# Reading the interface of a Cas2 minibinder

The starting design is a 74-residue minibinder whose four helices lie against the strands and one helix of its target, the CRISPR-associated endonuclease Cas2 from the Terrabacteria group. Every structure and outcome here comes from computation, with no affinity measured.

Target sequence: MGRRRYVVCYDIASPVRWRQVYKIMQGHGEWIQLSVFLCDLDDVERVRLQDLLDAQIHHREDSVCFADLGAVGSRGASSVEFMGRSRGMPQSGPVIF

Starting binder: MLTQKERIEKAKEVSKEVKKKQKENNGDYEPTEEQEAIFIGAGSIMALAMVILENFELTPKQKEFYKALYDKFQ

This is the structural model for those sequences.
Amino acid sequence: MGRRRYVVCYDIASPVRWRQVYKIMQGHGEWIQLSVFLCDLDDVERVRLQDLLDAQIHHREDSVCFADLGAVGSRGASSVEFMGRSRGMPQSGPVIF
Amino acid sequence: MLTQKERIEKAKEVSKEVKKKQKENNGDYEPTEEQEAIFIGAGSIMALAMVILENFELTPKQKEFYKALYDKFQ
């Protein structure tokens, strides 16, 4: 069961929803600064986090970015995934929720 | 009328204050509403890239990727 290192940044338009996202993230990782968390997650934990965020965010107003830094303890690949509102990018890359 | 870069810099200062308070209180401190408002205004891909560049040891390829990402969204 391998864990991957994600840096997660969220852009939440509502103060109430922002606080709720902050609480969710505290249960899954370590706050770094701003609206950015470090989360070392296996696949099950990643799905659980995504389900919690999906239920909480406003899909037209909010977005969440996951930067995958690779397997814990190794040199990682770089990719960025979004949840929530489209950033205007073509849908040929990471999945946007 | 702050730029995104200025918002991020302000939010970094506020982050240092929150971390100091959390350390002083054994993690039992949460941002105030004023501090949260500063973080809300600074959430972005640019902020993500900055945090990664400043807080992690990166390969040359990773540095190039996140620096380009930071520059693209200025």
């Amino acid at each position: 069961m391998g864990r991957r290192r994600y840096v997660v940044c969220y852009d939440i338009a509502s103060p109430v929803r922002w606080r709720q996202v902050y609480k969710i993230m505290q249960g899954h990782g370590e706050w770094i600064q701003l609206s950015v968390f470090l989360c070392d997650l296996d696949d099950v934990e990643r799905v659980r986090l995504q389900d919690l965020l999906d239920a909480q965010i406003h899909h037209r107003e909010d977005s969440v970015c996951f930067a995958d830094l690779g397997a814990v303890g190794s040199r990682g690949a770089s990719s960025v995934e979004f949840m929530g509102r489209s950033r205007g990018m073509p849908q040929s890359g990471p999945v946007i929720f | 009328m702050l730029t995104q870069k200025e918002r991020i810099e302000k939010a970094k200062e506020v982050s240092k204050e929150v971390k100091k308070k959390q350390k002083e209180n054994n993690g039992d401190y949460e941002p105030t509403e004023e501090q949260e408002a500063i973080f809300i205004g600074a959430g972005s891909i640019m902020a993500l890239a900055m945090v990664i560049l400043e807080n992690f040891e990166l390969t040359p390829k990773q540095k190039e990727f996140y620096k380009a990402l930071y520059d693209k969204f200025q």

Binder helix 1 runs along target residues W31 to L34, while helix 2 meets the target's W18 and R19. Helix 3 covers a largely nonpolar sheet surface that includes target V7, C9, A67 and L69, and helix 4 reaches target S78 and V80. Each step makes substitutions in the current lead, the best binder so far.

## 1. P31→L and I45→L

Binder P31, in a loop, rests on target Y22, and I45 in helix 3 lies against target F82 and R87. With both replaced, predicted binding is stronger, and this becomes the current lead.

L31 reaches target W18 as well as Y22, while L45 touches target C65 and F82. The leucines may fit these nonpolar patches better, though neither can be credited alone.

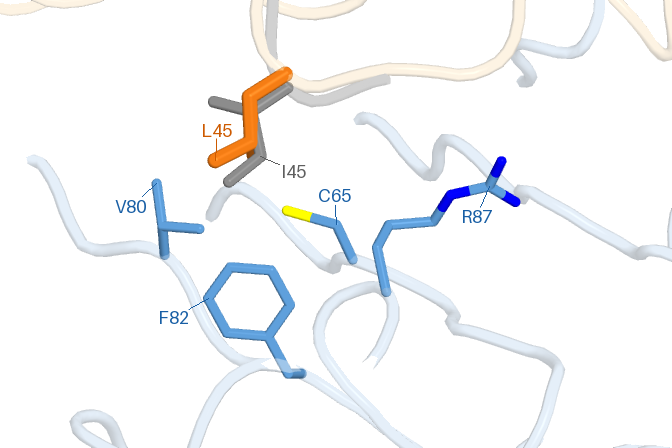
I45→L beside target C65, V80, F82 and R87, with the old side chain gray, the new one orange and target residues blue. Each close-up shows one of several predicted models, with close polar atoms joined by dashes; only those that persist from model to model count as bonds in the text.

## 2. K12→L and G43→Y

K12 in helix 1 only grazes target Q33 and L34, and loop residue G43 lightly touches target C9, Y10 and D11. The variant ranks far worse and is set aside.

It has no reliable bound arrangement. Tyrosine may be too bulky for the glycine's place, but K12→L could also contribute.

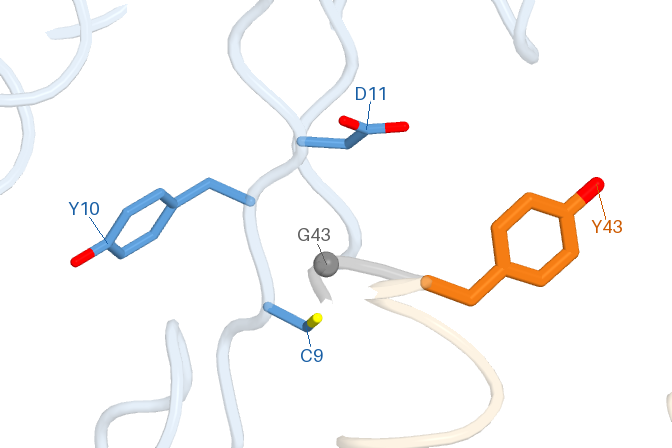
G43→Y, overlaid on the earlier design's pose, near target C9, Y10 and D11.

## 3. L45→W

L45 in helix 3 sits against target C65 and F82. The tryptophan version is expected to be a weaker binder, so leucine stays.

W45 keeps both partners and adds target V80, but binder A42 loses target L34, and binder I52 and Q62 lose their contacts with target L69. The large ring probably shifts the surrounding interface.

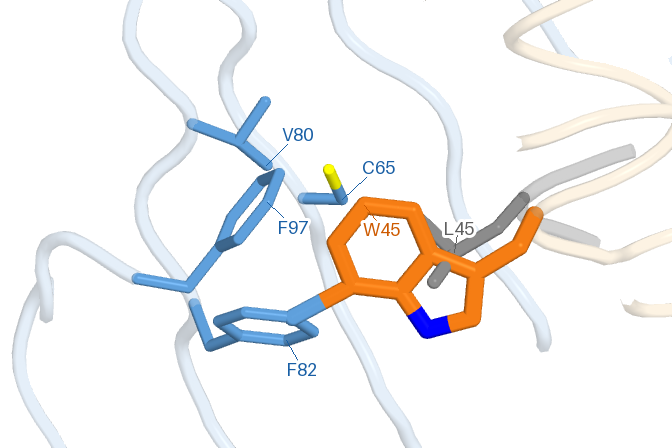
L45→W among target C65, V80, F82 and F97.

## 4. I40→F and A42→I

I40 in helix 2 touches target P15 and W18, and A42 in the following loop touches target L34. Predicted binding is much weaker, and neither substitution is kept.

F40 adds target A13 and S14 to the old contacts, and I42 still meets target L34. The contacts do not explain the drop, although crowding by two larger side chains is plausible.

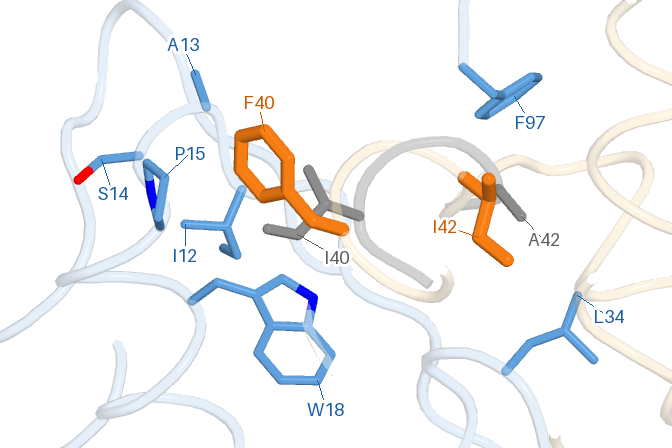
I40→F and A42→I with target I12, A13, S14, P15, W18, L34 and F97.

## 5. I52→V

From helix 3, I52 presses on target V7 and L69. Valine ranks about the same, and the current lead keeps isoleucine.

V52 holds target V7 but no longer reaches L69. Losing one carbon seems tolerable while the side chain stays nonpolar.

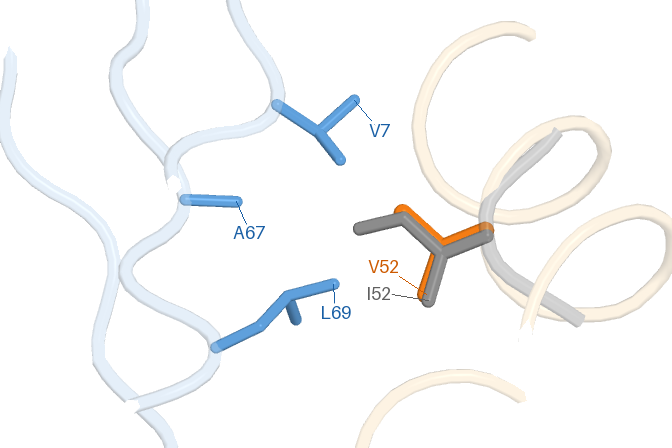
I52→V facing target V7, A67 and L69.

## 6. E33→D

Binder E33 in helix 2 makes only glancing contact with target R19. Predicted binding is essentially unchanged, and the substitution is not adopted.

D33 forms a salt bridge with target R19. It may add little because binder E36 already pairs with that arginine.

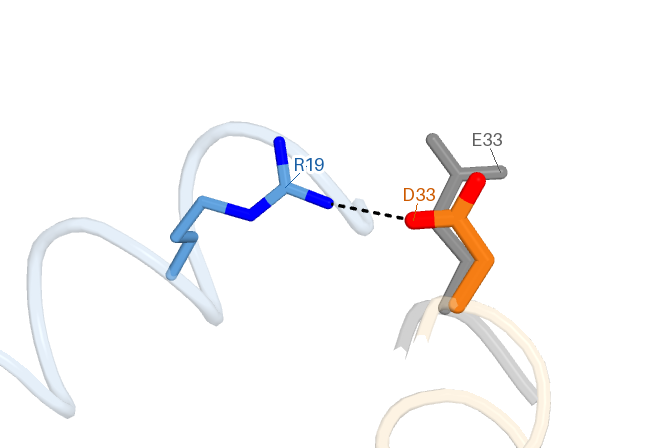
E33→D next to target R19.

## 7. L48→V and F56→V

L48 in helix 3 covers target V7, C9, C65 and A67. Loop residue F56 covers target R5, V7, I32, L38 and L69. The variant is predicted to bind far more weakly and is dropped.

V48 retains only target C9, and V56 just brushes target V7 and L69. Valine is probably too short to cover the sheet from these positions, though the two effects cannot be separated.

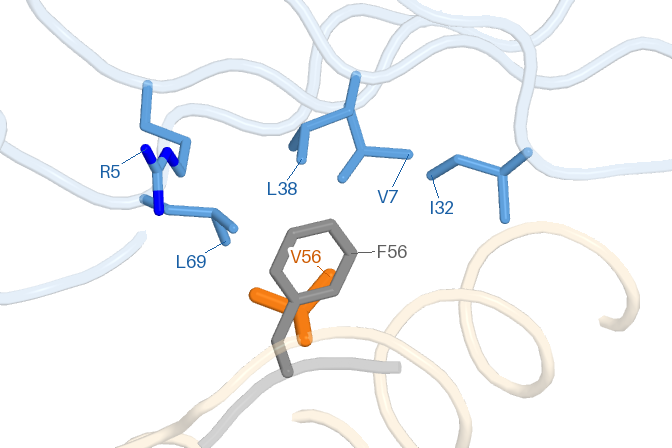
F56→V with target R5, V7, I32, L38 and L69.

## 8. E54→H

E54 in helix 3 scarcely reaches target Q33. With histidine the design ranks worse, so glutamate remains.

H54 has no lasting target contact, while binder K19 gains a hydrogen bond to the backbone of target W31. These contacts leave the decline unexplained.

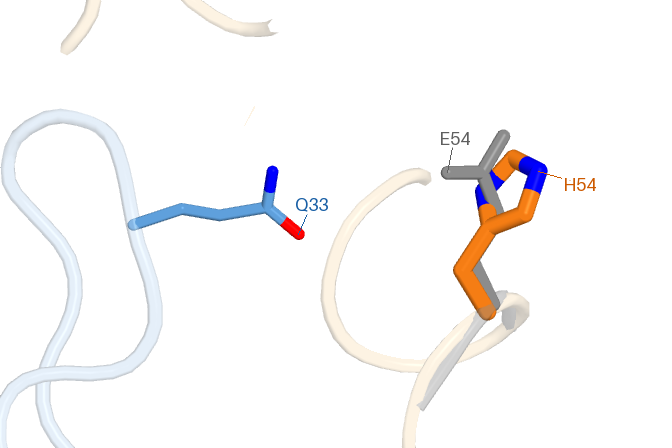
E54→H near target Q33.

## 9. F56→M

The ring of binder F56 spans target R5, V7, I32, L38 and L69. Methionine is predicted to bind about as tightly, and the current lead stands.

M56 keeps all those partners except I32, and binder I52 loses target L69. A long, flexible, nonpolar chain can apparently do most of the ring's work.

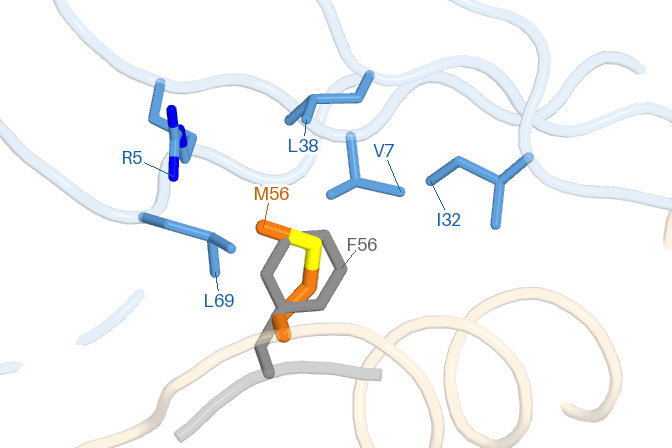
F56→M against target R5, V7, I32, L38 and L69.

## 10. S15→M

S15 in helix 1 tucks against target W31 and Q33 and hydrogen-bonds to the backbone of target L34. The variant is expected to be a much weaker binder, and serine is retained.

No dependable pose emerges. Methionine cannot replace the hydroxyl's hydrogen bond and probably needs more room than the site offers.

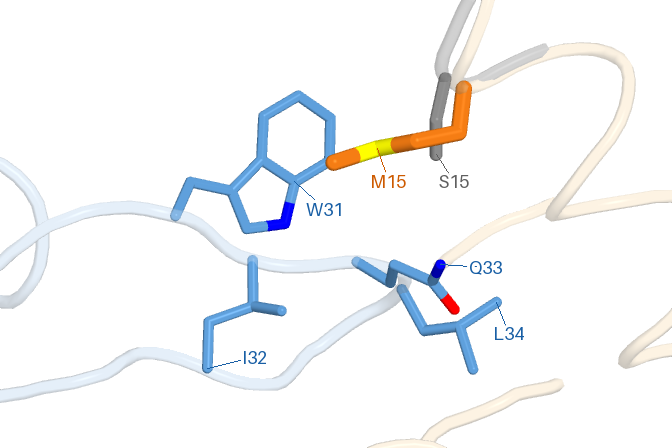
S15→M beside target W31, I32, Q33 and L34.

## 11. F56→Y

This substitution adds a hydroxyl to the binder ring lying on target R5, V7, I32, L38 and L69. Predicted binding is weaker, so phenylalanine stays.

Y56 loses target R5, binder N55 leaves target I32, and binder Q62 loses its hydrogen bond to the backbone of target L69. The hydroxyl may be hard to accommodate on this mostly nonpolar patch.

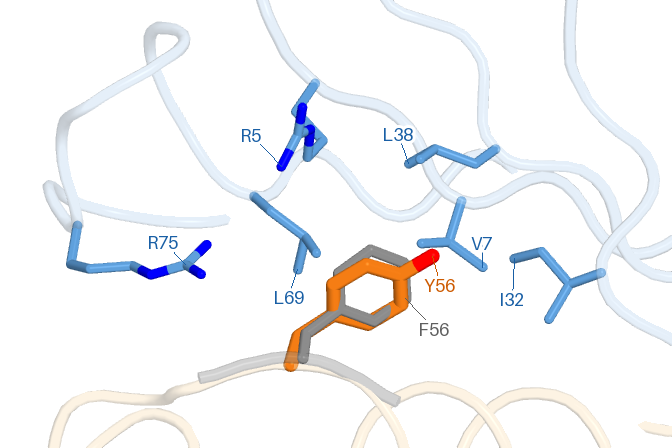
F56→Y with target R5, V7, I32, L38, L69 and R75.

## 12. S15→F

Binder S15 sits close to target W31 and Q33, bonded to the backbone of target L34. Phenylalanine ranks far worse and is discarded.

F15 touches target W31, I32 and Q33, but the hydrogen bond is gone. So is the one from binder K19 to target I32, and binder A11 and M50 lose target L34. Together with the methionine result, this suggests that helix 1 needs a small polar residue here to lie close to the target.

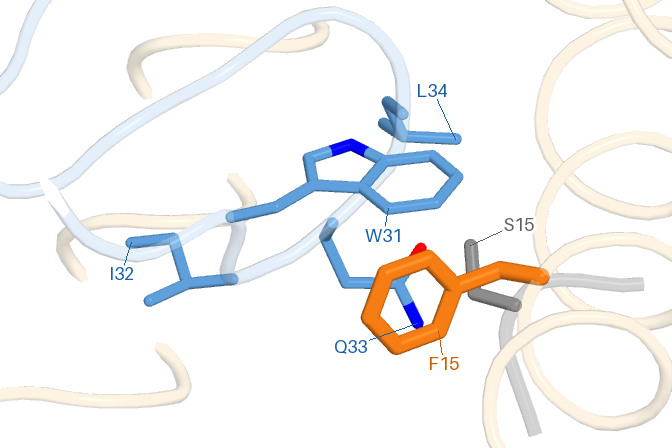
S15→F beside target W31, I32, Q33 and L34.

## 13. I40→A

I40 in helix 2 leans on target P15 and W18. The alanine variant is predicted to bind more tightly and becomes the current lead.

A40 touches only target W18, and binder M50 loses target L34. However, the backbone of binder G43 now hydrogen-bonds to target R87, and binder F65 and L69 both reach target M89. Removing bulk may let the partners settle together differently, with benefits away from the substituted site.

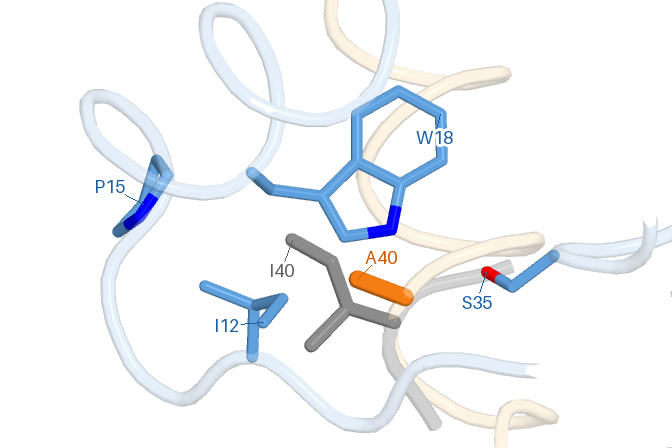
I40→A among target I12, P15, W18 and S35.

## 14. I52→E

I52 in helix 3 contacts target V7 and L69. Predicted binding is far weaker with glutamate, which is not carried forward.

The binder cannot be placed with confidence. Since valine is tolerated here, the likely cost is burying a charge against nonpolar side chains.

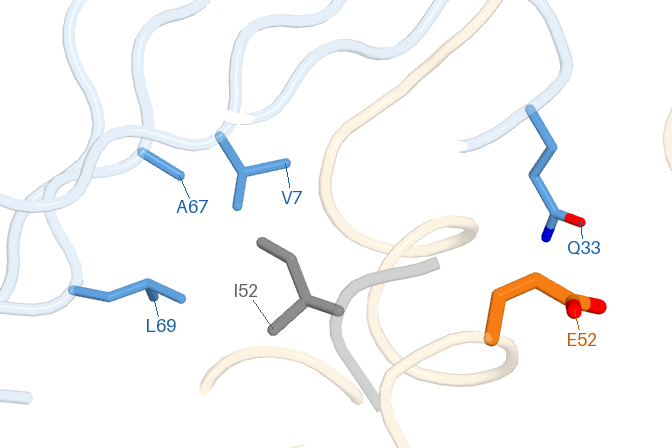
I52→E, overlaid on the earlier design's pose, facing target V7, A67 and L69.

## 15. A11→L and G43→Q

A11 in helix 1 touches target L34, and loop residue G43 bonds through its backbone to target R87. The pair ranks far worse, leaving the current lead in place.

The bound pose is uncertain. Both substitutions enlarge small residues close to the target, so crowding is plausible. As in step 2, the glycine is not changed alone, and its share is unknown.

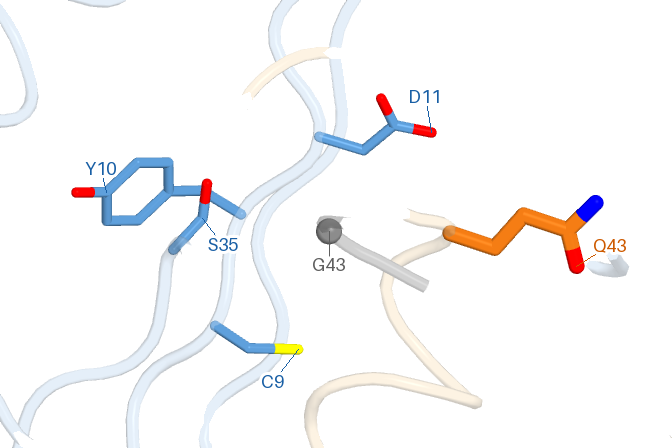
G43→Q near target C9, Y10, D11 and S35.

## 16. K19→R and I52→R

K19 in helix 1 lies on target W31 and hydrogen-bonds to the backbone of target I32, while binder I52 meets target V7 and L69. This design is expected to be a far weaker binder and is set aside.

No trustworthy pose is found. A charge at position 52 is the natural suspect after step 14, although K19→R may add its own cost.

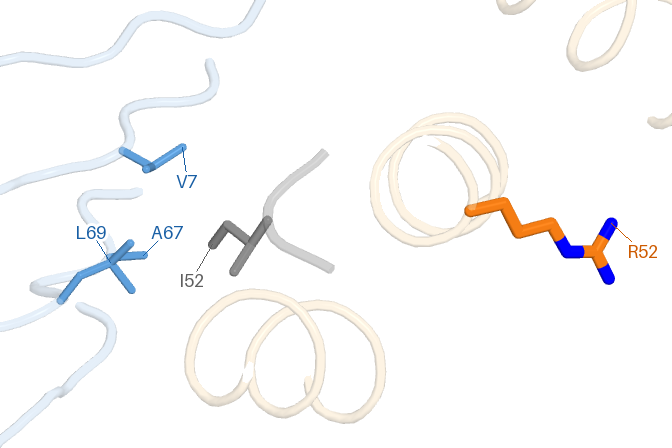
I52→R, overlaid on the earlier design's pose, with target V7, A67 and L69.

## 17. F56→I and F73→D

Binder F56 rests on target R5, V7, I32, L38 and L69, whereas F73 in helix 4 merely skims target R87 and G88. The variant is predicted to bind much more weakly, so both phenylalanines stay.

I56 reaches only target V7 and L38, D73 has no stable target contact, and binder G43 loses its bond to target R87. Isoleucine probably lacks the reach of phenylalanine or methionine, but the new charge in helix 4 could matter too.

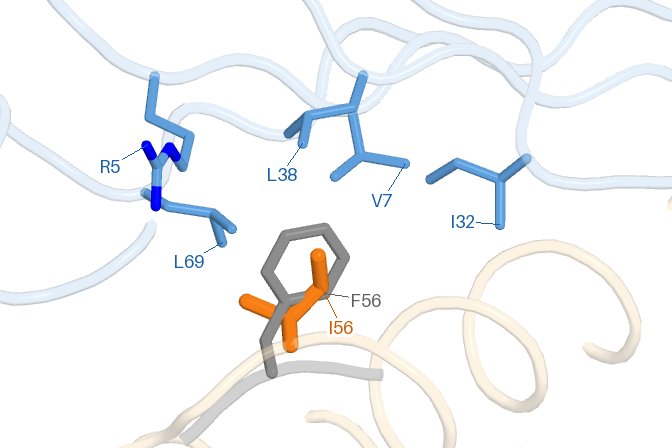
F56→I with target R5, V7, I32, L38 and L69.

## 18. E36→D and N55→K

E36 in helix 2 lies against target W18 and forms a salt bridge with target R19. N55 in helix 3 has marginal contact with target I32 and Q33. Predicted binding is much weaker, and the pair is dropped.

There is no reliable pose to inspect. Aspartate may be too short to serve both of E36's partners, or the lysine may be poorly accommodated.

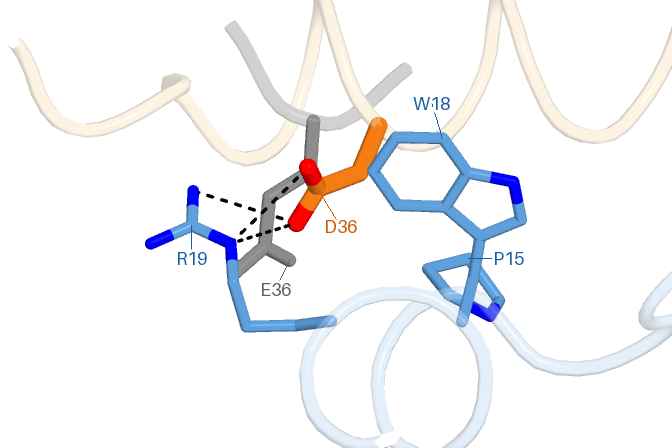
E36→D beside target P15, W18 and R19.

## 19. A40→I and K61→E

A40 in helix 2 touches target W18, while K61 in helix 4 has no consistent target partner. The variant ranks worse and is not kept.

I40 regains target P15, E61 makes no steady contact, and the bond from binder G43 to target R87 disappears. This partly reverses step 13 and points to the isoleucine, without excluding an effect of the charge reversal.

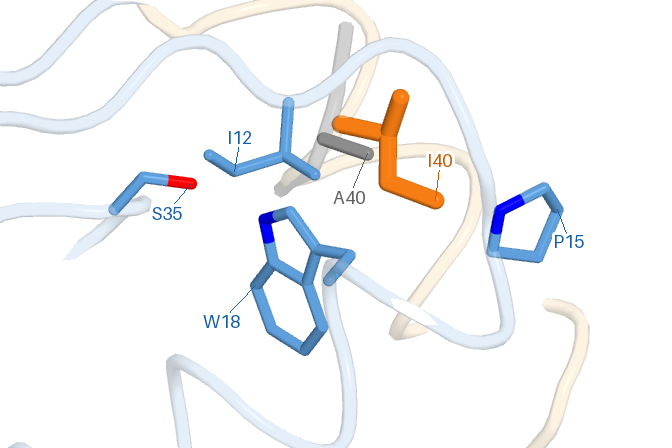
A40→I among target I12, P15, W18 and S35.

## The resulting design

The best design comes from step 13 and carries P31→L, I40→A and I45→L. It ranks far better than the start, and its interface is predicted with confidence.

Final binder: MLTQKERIEKAKEVSKEVKKKQKENNGDYELTEEQEAIFAGAGSLMALAMVILENFELTPKQKEFYKALYDKFQ

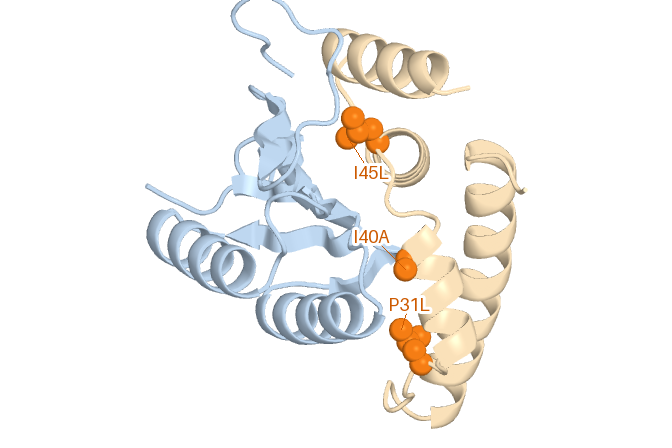
The whole final complex, with the target pale blue, the binder pale orange and side chains that differ from the start as orange spheres.

## What this target wants from a binder

On the target's sheet, the predictions favor nonpolar side chains with enough reach. Binder L48, I52 and F56 cover the area around target V7. Position 52 accepts valine and position 56 accepts methionine, but a charge at 52 or tyrosine at 56 is disfavored. Valine at 48 and valine or isoleucine at 56 fare poorly, though only paired substitutions test them. At position 45, leucine is preferred to tryptophan.

Along target W31 to L34, the favored designs use binder S15 and K19 to hydrogen-bond to the backbone. Around target W18, they place binder L31, the aromatic F39 and E36, which also pairs with target R19.

Finally, the predictions favor small residues where the chains come close: serine at binder position 15, alanine at 40 and, less certainly, the existing A11, A42 and G43. Extra bulk at these sites is best avoided, even when it adds contacts.